The target is an RCK C-terminal domain-containing protein from Azospirillum argentinense, possibly just one domain of it: MADAVETSHATPFLCDLMSVGGQMVLTERPAAQDEIGKTMAMATAGVVVQIHSNGRAIPFTERHHHIIQPGDLLLVISPAHGDEKAEGQ

We start from this 77-residue minibinder: SKKKEKKNEKIIKKLNKVLDILPDNPEEIIESAEEEEEEEIEEEDEEVKEILKPALEIIAKNNKIPLKALEKALKLV

Structure prediction before any mutation:
């Protein structure tokens, strides 16, 4: 059974990431200490588009209202490269 | 490279400005978008705009906001 779940694309989010063409990437990371106590709009390490806080997904439409908490997971859109040097030849 | 870093900073700055405008007036921006005006843009801005387009699509889709509202906001910044 192919399951009753419609999962031709398990997450639209992954499909959108692939369509960004390598110029922008979506990453998920915990909030930094200097981000705690700020809103999404004040975060500086890219553009925060969603936060997962206490089991809830906080959309960017609340970016001026939600205060980043310790343990929040940030979904950040940023340029793919330019400052990465981990695997240069 | 230095040019890539400057371009990346410009992209992040524009995207942040777009998002800052949108939460205040998402529905008002959409109504204004029905009146079209085109203005010329510098080559660098055009390249940045092409890079931002997929990011705006992701944001619109994940937050259920019309892409036209994000595109209108981009023109205002």
């Amino acid at each position: 059974m192919a399951d009753a779940v419609e999962t031709s694309h398990a997450t639209p989010f992954l499909c959108d990431l692939m369509s960004v063409g390598g110029q922008m990437v979506l990453t998920e990371r915990p909030a930094a200490q200097d981000e705690i106590g700020k809103t999404m709009a004040m975060a500086t390490a890219g553009v925060v588009v969603q936060i997962h806080s206490n089991g809830r997904a906080i959309p960017f439409t609340e970016r001026h209202h939600h205060i980043i908490q310790p343990g929040d997971l940030l979904l950040v859109i940023s340029p793919a490269h330019g400052d990465e040097k981990a695997e240069g030849q | 490279s230095k040019k890539k870093e400057k371009k990346n900073e410009k992209i992040i700055k524009k995207l942040n400005k777009v998002l800052d405008i949108l939460p205040d007036n998402p529905e008002e921006i959409i109504e204004s978008a029905e009146e079209e005006e085109e203005e010329e843009i510098e080559e660098e801005d055009e390249e940045v705009k092409e890079i931002l387009k997929p990011a705006l699509e992701i944001i619109a889709k994940n937050n259920k906001i019309p892409l036209k509202a994000l595109e209108k906001a981009l023109k205002l910044v």

The site combines target strands bearing M24, V47, V49 and I77, a helical stretch around M18, and a loop carrying F60, R63 and H64. The binder meets it mainly with helices 1 and 3. Every structure and outcome here comes from computation, with no assay behind it.

## Variant 1: L15H/I65F

The predicted interface for L15H/I65F is likely worse than that of the running best, our starting design. Binder L15 rests on target V47, and loop residue I65 on target F60. The variant has no reliable pose, so we cannot tell whether the polar histidine, the bulkier phenylalanine or both are responsible.

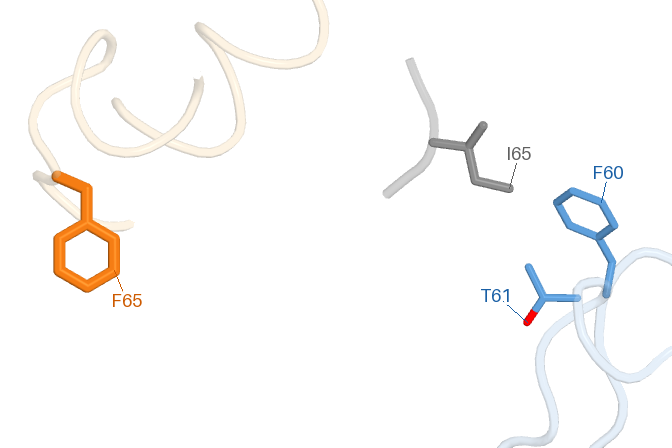
I65F overlaid on the earlier pose near target F60 and T61, with the old side chain gray, the new one orange and target residues blue. In every panel, a dashed line is a polar contact in that particular model; the description keeps to bonds found in a majority of the models.

## Variant 2: L15I/L22E

With L15I/L22E, the prediction is weakened binding. Again the placement is uncertain. Isoleucine changes the shape facing target V47, while glutamate puts a charge where helix 1 meets the ring of target F60. Either could disturb the packing.

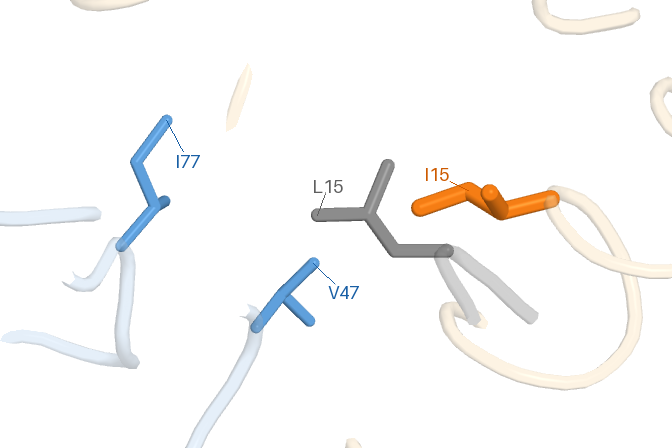
L15I overlaid on the earlier pose, beside target V47 and I77.

## Variant 3: I58M/I65E

Computationally, the binder carrying I58M/I65E compares very unfavorably with the running best. I58, on helix 3, lies against target F13 and D16, and no convincing pose emerges after the change. A charge replacing I65 beside target F60 is a plausible cause, though the methionine may contribute.

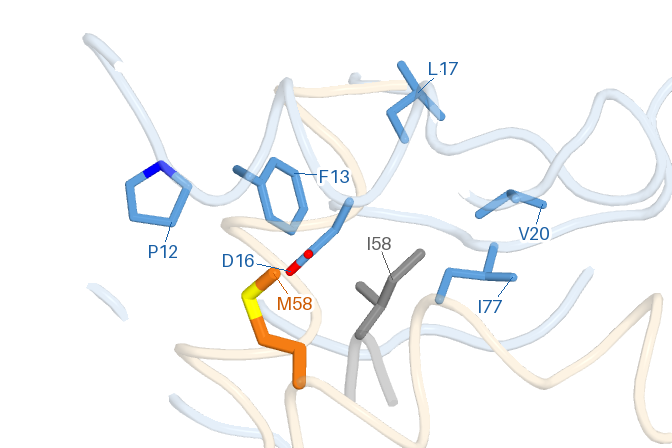
I58M overlaid on the earlier pose, among target F13, D16, L17 and V20.

## Variant 4: L15T

The L15T variant is one to drop, with worse predicted binding. This single mutation is enough to leave the docking uncertain. Threonine is shorter, polar and branched near the backbone, so I infer that leucine's reach and shape suit target V47.

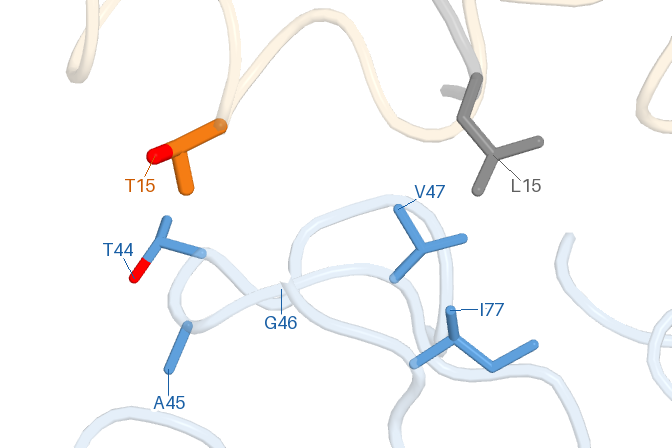
L15T overlaid on the earlier pose, near target G46, V47 and I77.

## Variant 5: S32E/I51M

For S32E/I51M, the modelled interface is likely better, and this becomes the running best. Position 32, on helix 2, makes no lasting target contact. M51, on helix 3, touches target Q23 and M24, as isoleucine did. The pose shifts: binder I58 gains target L26, while binder I59 loses target F60. Flexible methionine may allow that resettling, but it is not tested alone.

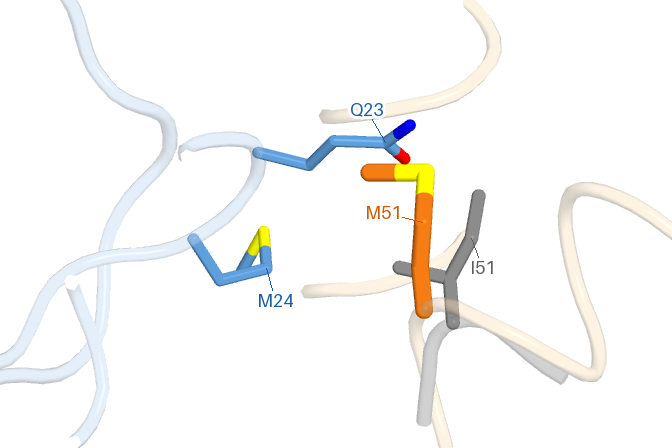
I51M beside target Q23 and M24.

## Variant 6: K4S/L19M/D20E/N63L

K4S/L19M/D20E/N63L leaves predicted binding essentially unchanged, so we set it aside. Position 4 stays out of contact. Binder M19 reaches target F60, while E20 trades aspartate's salt bridge to target R63 for a backbone hydrogen bond. Binder L63 packs against target V49 and F60 but loses asparagine's hydrogen bond to the V49 backbone. Gains and losses may cancel.

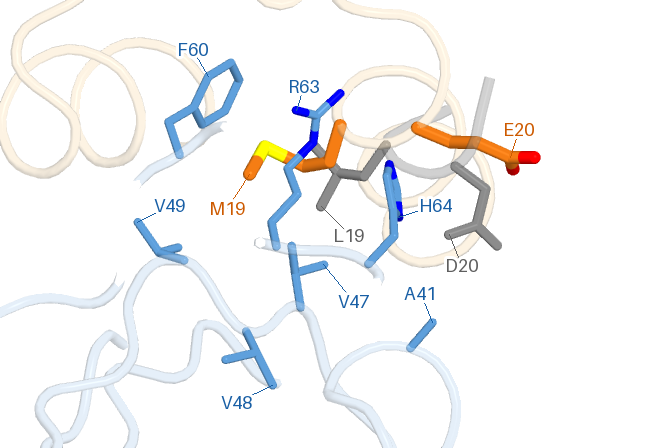
L19M and D20E near target V47, F60, R63 and H64.

## Variant 7: D20E/K61Q

In the model, D20E/K61Q binds far less favorably than the running best, with no dependable pose. Binder D20 pairs with target R63, while K61, on helix 3, has no persistent contact in the current pose. D20E was tolerated in variant 6, so the longer acid cannot simply take the blame. The contacts leave this unexplained.

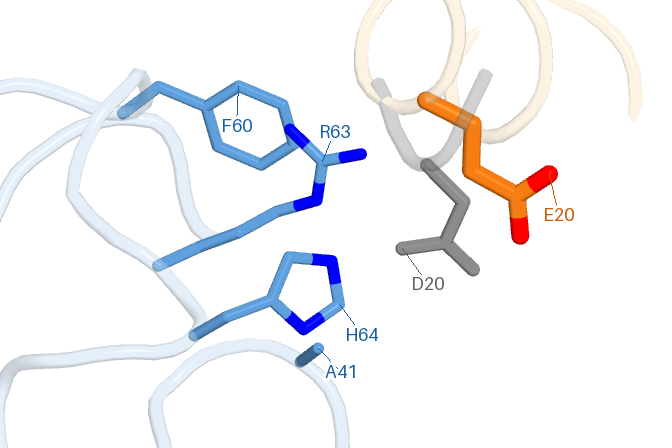
D20E near target F60, R63 and H64.

## Variant 8: L22A/P54L

The L22A/P54L variant goes too, being predicted to bind far worse. No trustworthy pose is found. Alanine removes most of the side chain covering target F60, and leucine replaces the helix 3 proline touching target V20. Lost cover on F60 is a reasonable suspect, but the effects are entangled.

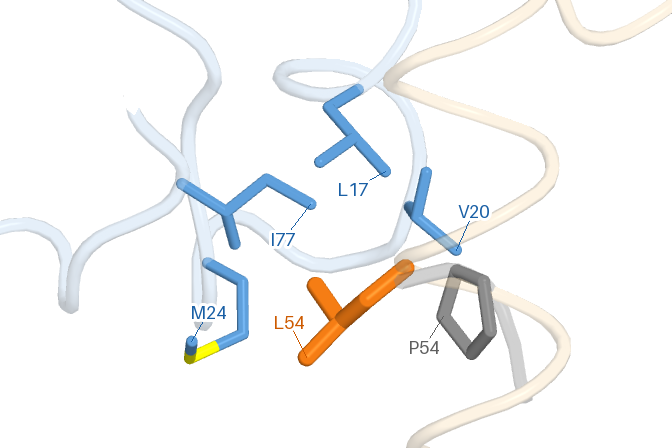
P54L overlaid on the earlier pose, near target L17, V20 and M24.

## Variant 9: E5R/N8A/A55N/N62I

The predicted interface for E5R/N8A/A55N/N62I is likely better, giving a new running best. On helix 1, previously unengaged position 5 now forms a salt bridge with target E84, and A8 keeps the contact with target P79. On helix 3, N55 touches target M24 as well as I77. Binder I62 exchanges target V49 and a backbone hydrogen bond to Q50 for packing on F13, L26 and Q50, although binder I58 loses L26. Charge pairing and nonpolar contact could both help.

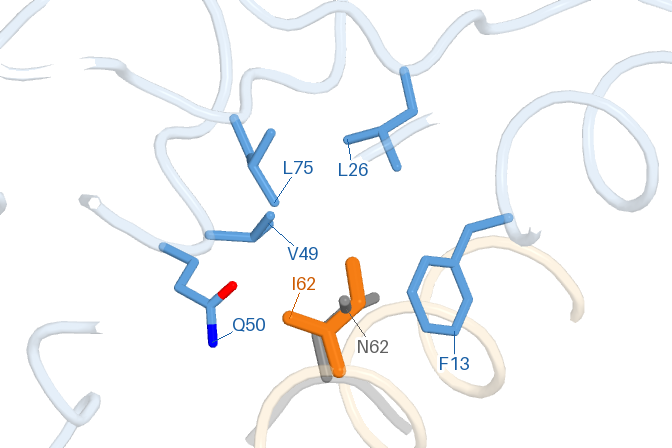
N62I among target F13, L26, V49 and Q50.

## Variant 10: L19F

For L19F, the computed call is weaker binding. Where leucine leans on target R63, phenylalanine reaches V47, V49 and F60 and makes a backbone hydrogen bond to R63. But binder N16 loses its hydrogen bond to the target G46 backbone. Perhaps the rigid ring nudges helix 1 out of place; more contact need not mean a better fit.

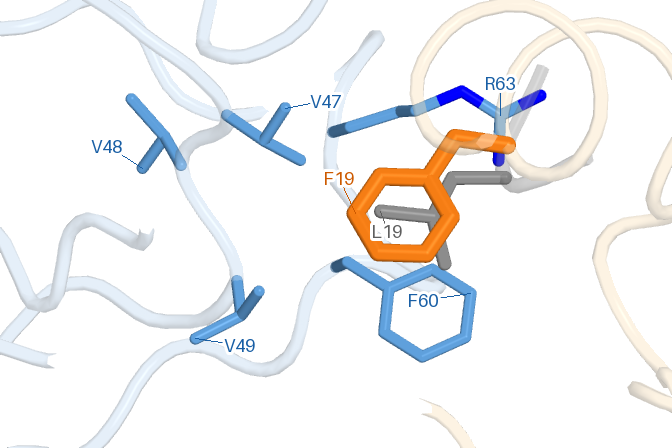
L19F among target V47, V49, F60 and R63.

## Variant 11: P23A

Computationally, the binder carrying P23A binds more favorably and becomes the running best. Proline only grazes target F60, whereas alanine sits against T61 and R63. Binder L19 also gains target V47, D20 hydrogen-bonds to target H64, and M51 packs against target M24. Removing proline restores a backbone NH, which may let helix 1 settle closer.

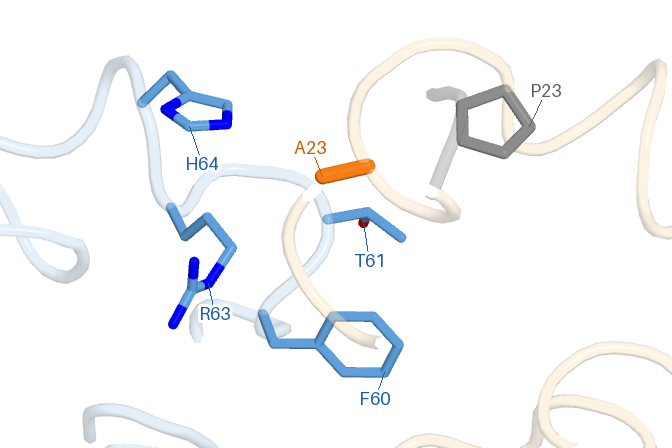
P23A near target F60, T61 and R63, with the old binder overlaid on the new pose.

## Variant 12: E50S

The E50S variant brings no predicted gain or loss, and we leave it behind. Neither side chain at this helix 3 position holds a target contact, which fits the indifference.

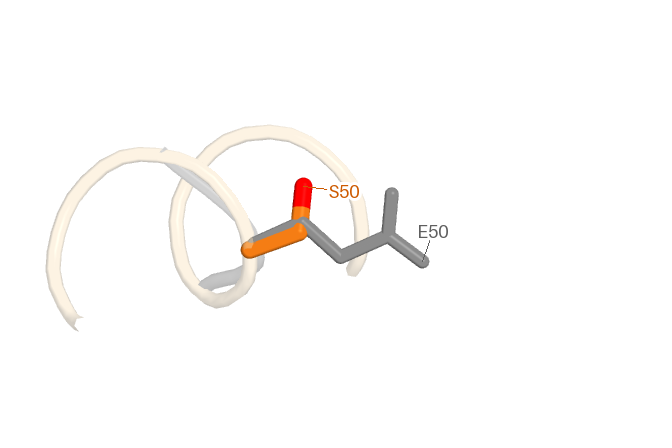
E50S with the old binder overlaid on the new pose and no target residue close enough to draw.

## Variant 13: I11F/I12E/P54D/L70F

For I11F/I12E/P54D/L70F, the modelled interface is likely far worse. Binder F11 extends a faint contact with target M24 into packing on M24 and I77, and F70, on helix 4, stays on target F60. But I12 spans target M24, G46, V47 and P79, and glutamate retains only V47. D54 merely brushes target V20 and G21, where proline rested on G21. Binder N16 also loses its bond to target G46. The two acids on largely nonpolar surface are the likeliest cost.

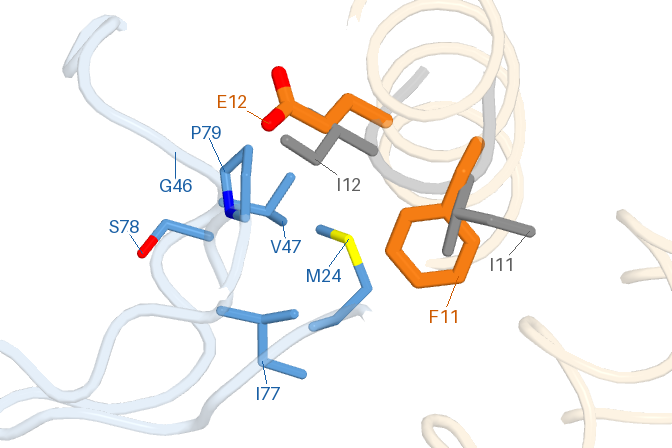
I12E and I11F near target M24, V47, I77 and P79.

## Variant 14: I11F/L19V/I58V/N63Y

With I11F/L19V/I58V/N63Y, predicted binding is about the same, and the running best stands. Binder F11 firms up against target M24, while the smaller valines shed contacts: V19 loses target V47 and F60, and V58 loses target M18. Binder Y63 keeps the hydrogen bond to the target V49 backbone but loses those to F60 and Q50. New contacts from binder D24 to target H64 and binder P26 to target F60 may compensate.

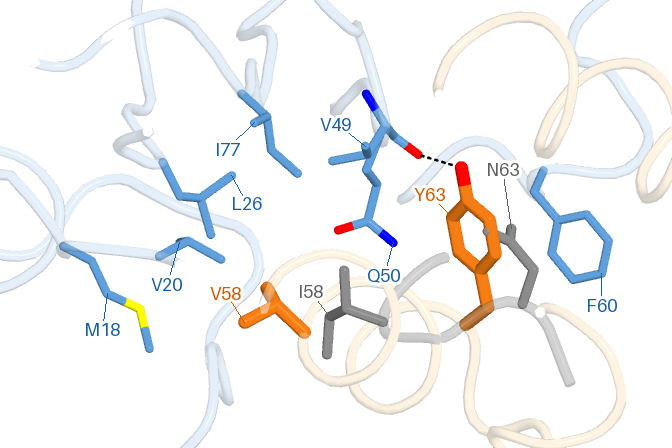
N63Y and I58V near target M18, V20, V49 and F60.

## Variant 15: A23S

In the model, A23S binds comparably to the running best and is not retained. Serine keeps alanine's contacts with target T61 and R63 and adds a hydrogen bond to the F60 backbone. That bond may only repay the cost of taking a hydroxyl out of water.

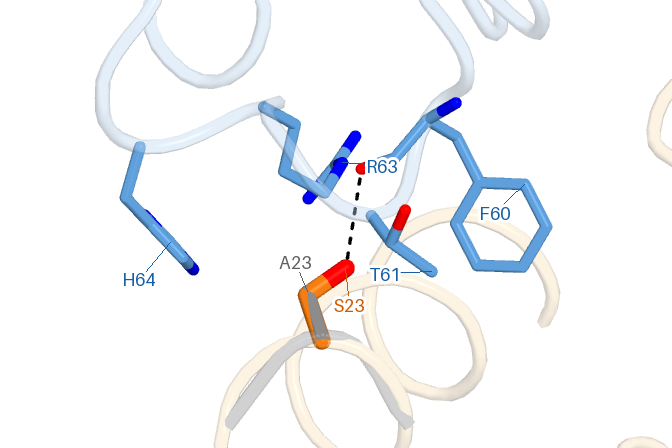
A23S beside target F60, T61 and R63.

## Variant 16: L22F/E39I/P54F

The L22F/E39I/P54F variant is a keeper, predicted to bind better. Binder F22 extends leucine's contact with target F60 to T61, and F54 moves from proline's target G21 to M18. Binder M51 picks up G21, while loop position 39 stays out of contact. A few contacts go, including binder N63's hydrogen bond to target Q50. The rings plausibly cover more nonpolar surface, but neither is tested alone.

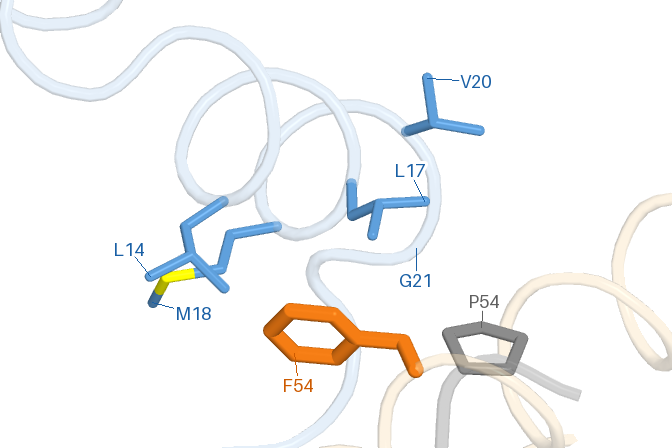
P54F near target L17, M18, V20 and G21.

## Variant 17: K4M

The predicted interface for K4M is likely equal to that of the running best, which stays. Both long side chains lie against target Q23, suggesting that the charge matters little here. Binder M51 loses target G21 without apparent cost.

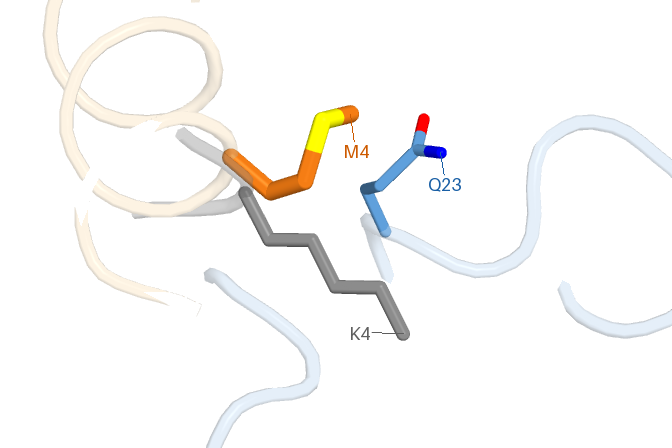
K4M beside target Q23.

## Variant 18: S1A/L70A

For S1A/L70A, the prediction is greatly weakened binding. The binder's first residue loses a backbone hydrogen bond to target E84, and position 70 loses its light touch on target F60. Binder M51, I59 and N63 also lose target G21, F60 and P59, respectively. L70 might brace the binder's fold, but its direct contact hardly explains so large a drop.

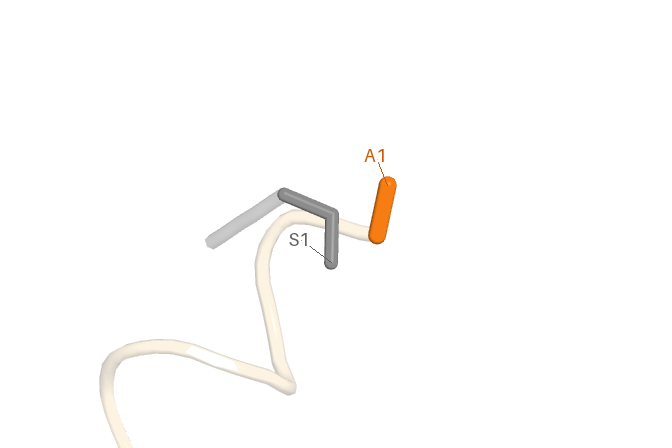
S1A with the old binder overlaid on the new pose and no target residue close enough to draw.

The best design overall is variant 16, carrying E5R/N8A/L22F/P23A/S32E/E39I/I51M/P54F/A55N/N62I. Its interface is confidently modelled, and its predicted binding is far better than the start's.

Its sequence is: SKKKRKKAEKIIKKLNKVLDIFADNPEEIIEEAEEEEEIEIEEEDEEVKEMLKFNLEIIAKINKIPLKALEKALKLV

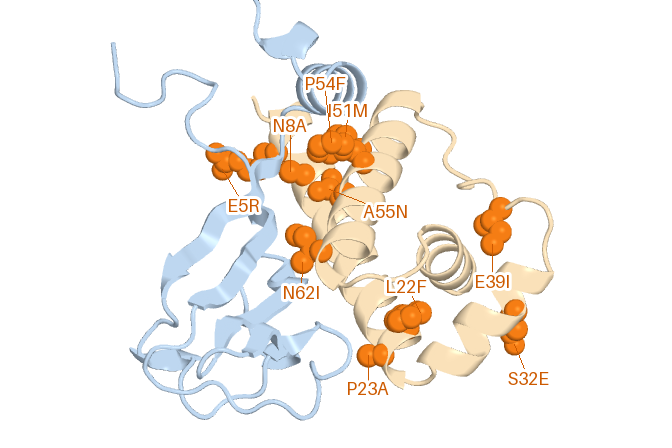
The final complex, with the target pale blue, the binder pale orange and side chains that differ from the start as orange spheres.

So what does this target want? The predictions favor a nonpolar core: binder I12 and L15 over target V47, I59 over target V49, F60 and I77, and L19, F22 and I65 around target F60. They favor a small residue, alanine or serine, at binder position 23 and, on evidence from combined mutations, M51, F54 and I62 along helix 3. Polar contacts in the best design complete the fit: binder N16 to target G46 and R63, D20 to target R63 and H64, and binder N63 to the target V49 and F60 backbone.

The predictions argue against threonine at binder position 15, phenylalanine at 19 and proline at 23. More tentatively, since these mutations come in groups, they disfavor acids at binder positions 12, 22, 54 and 65, and trimming 22 or 70 to alanine.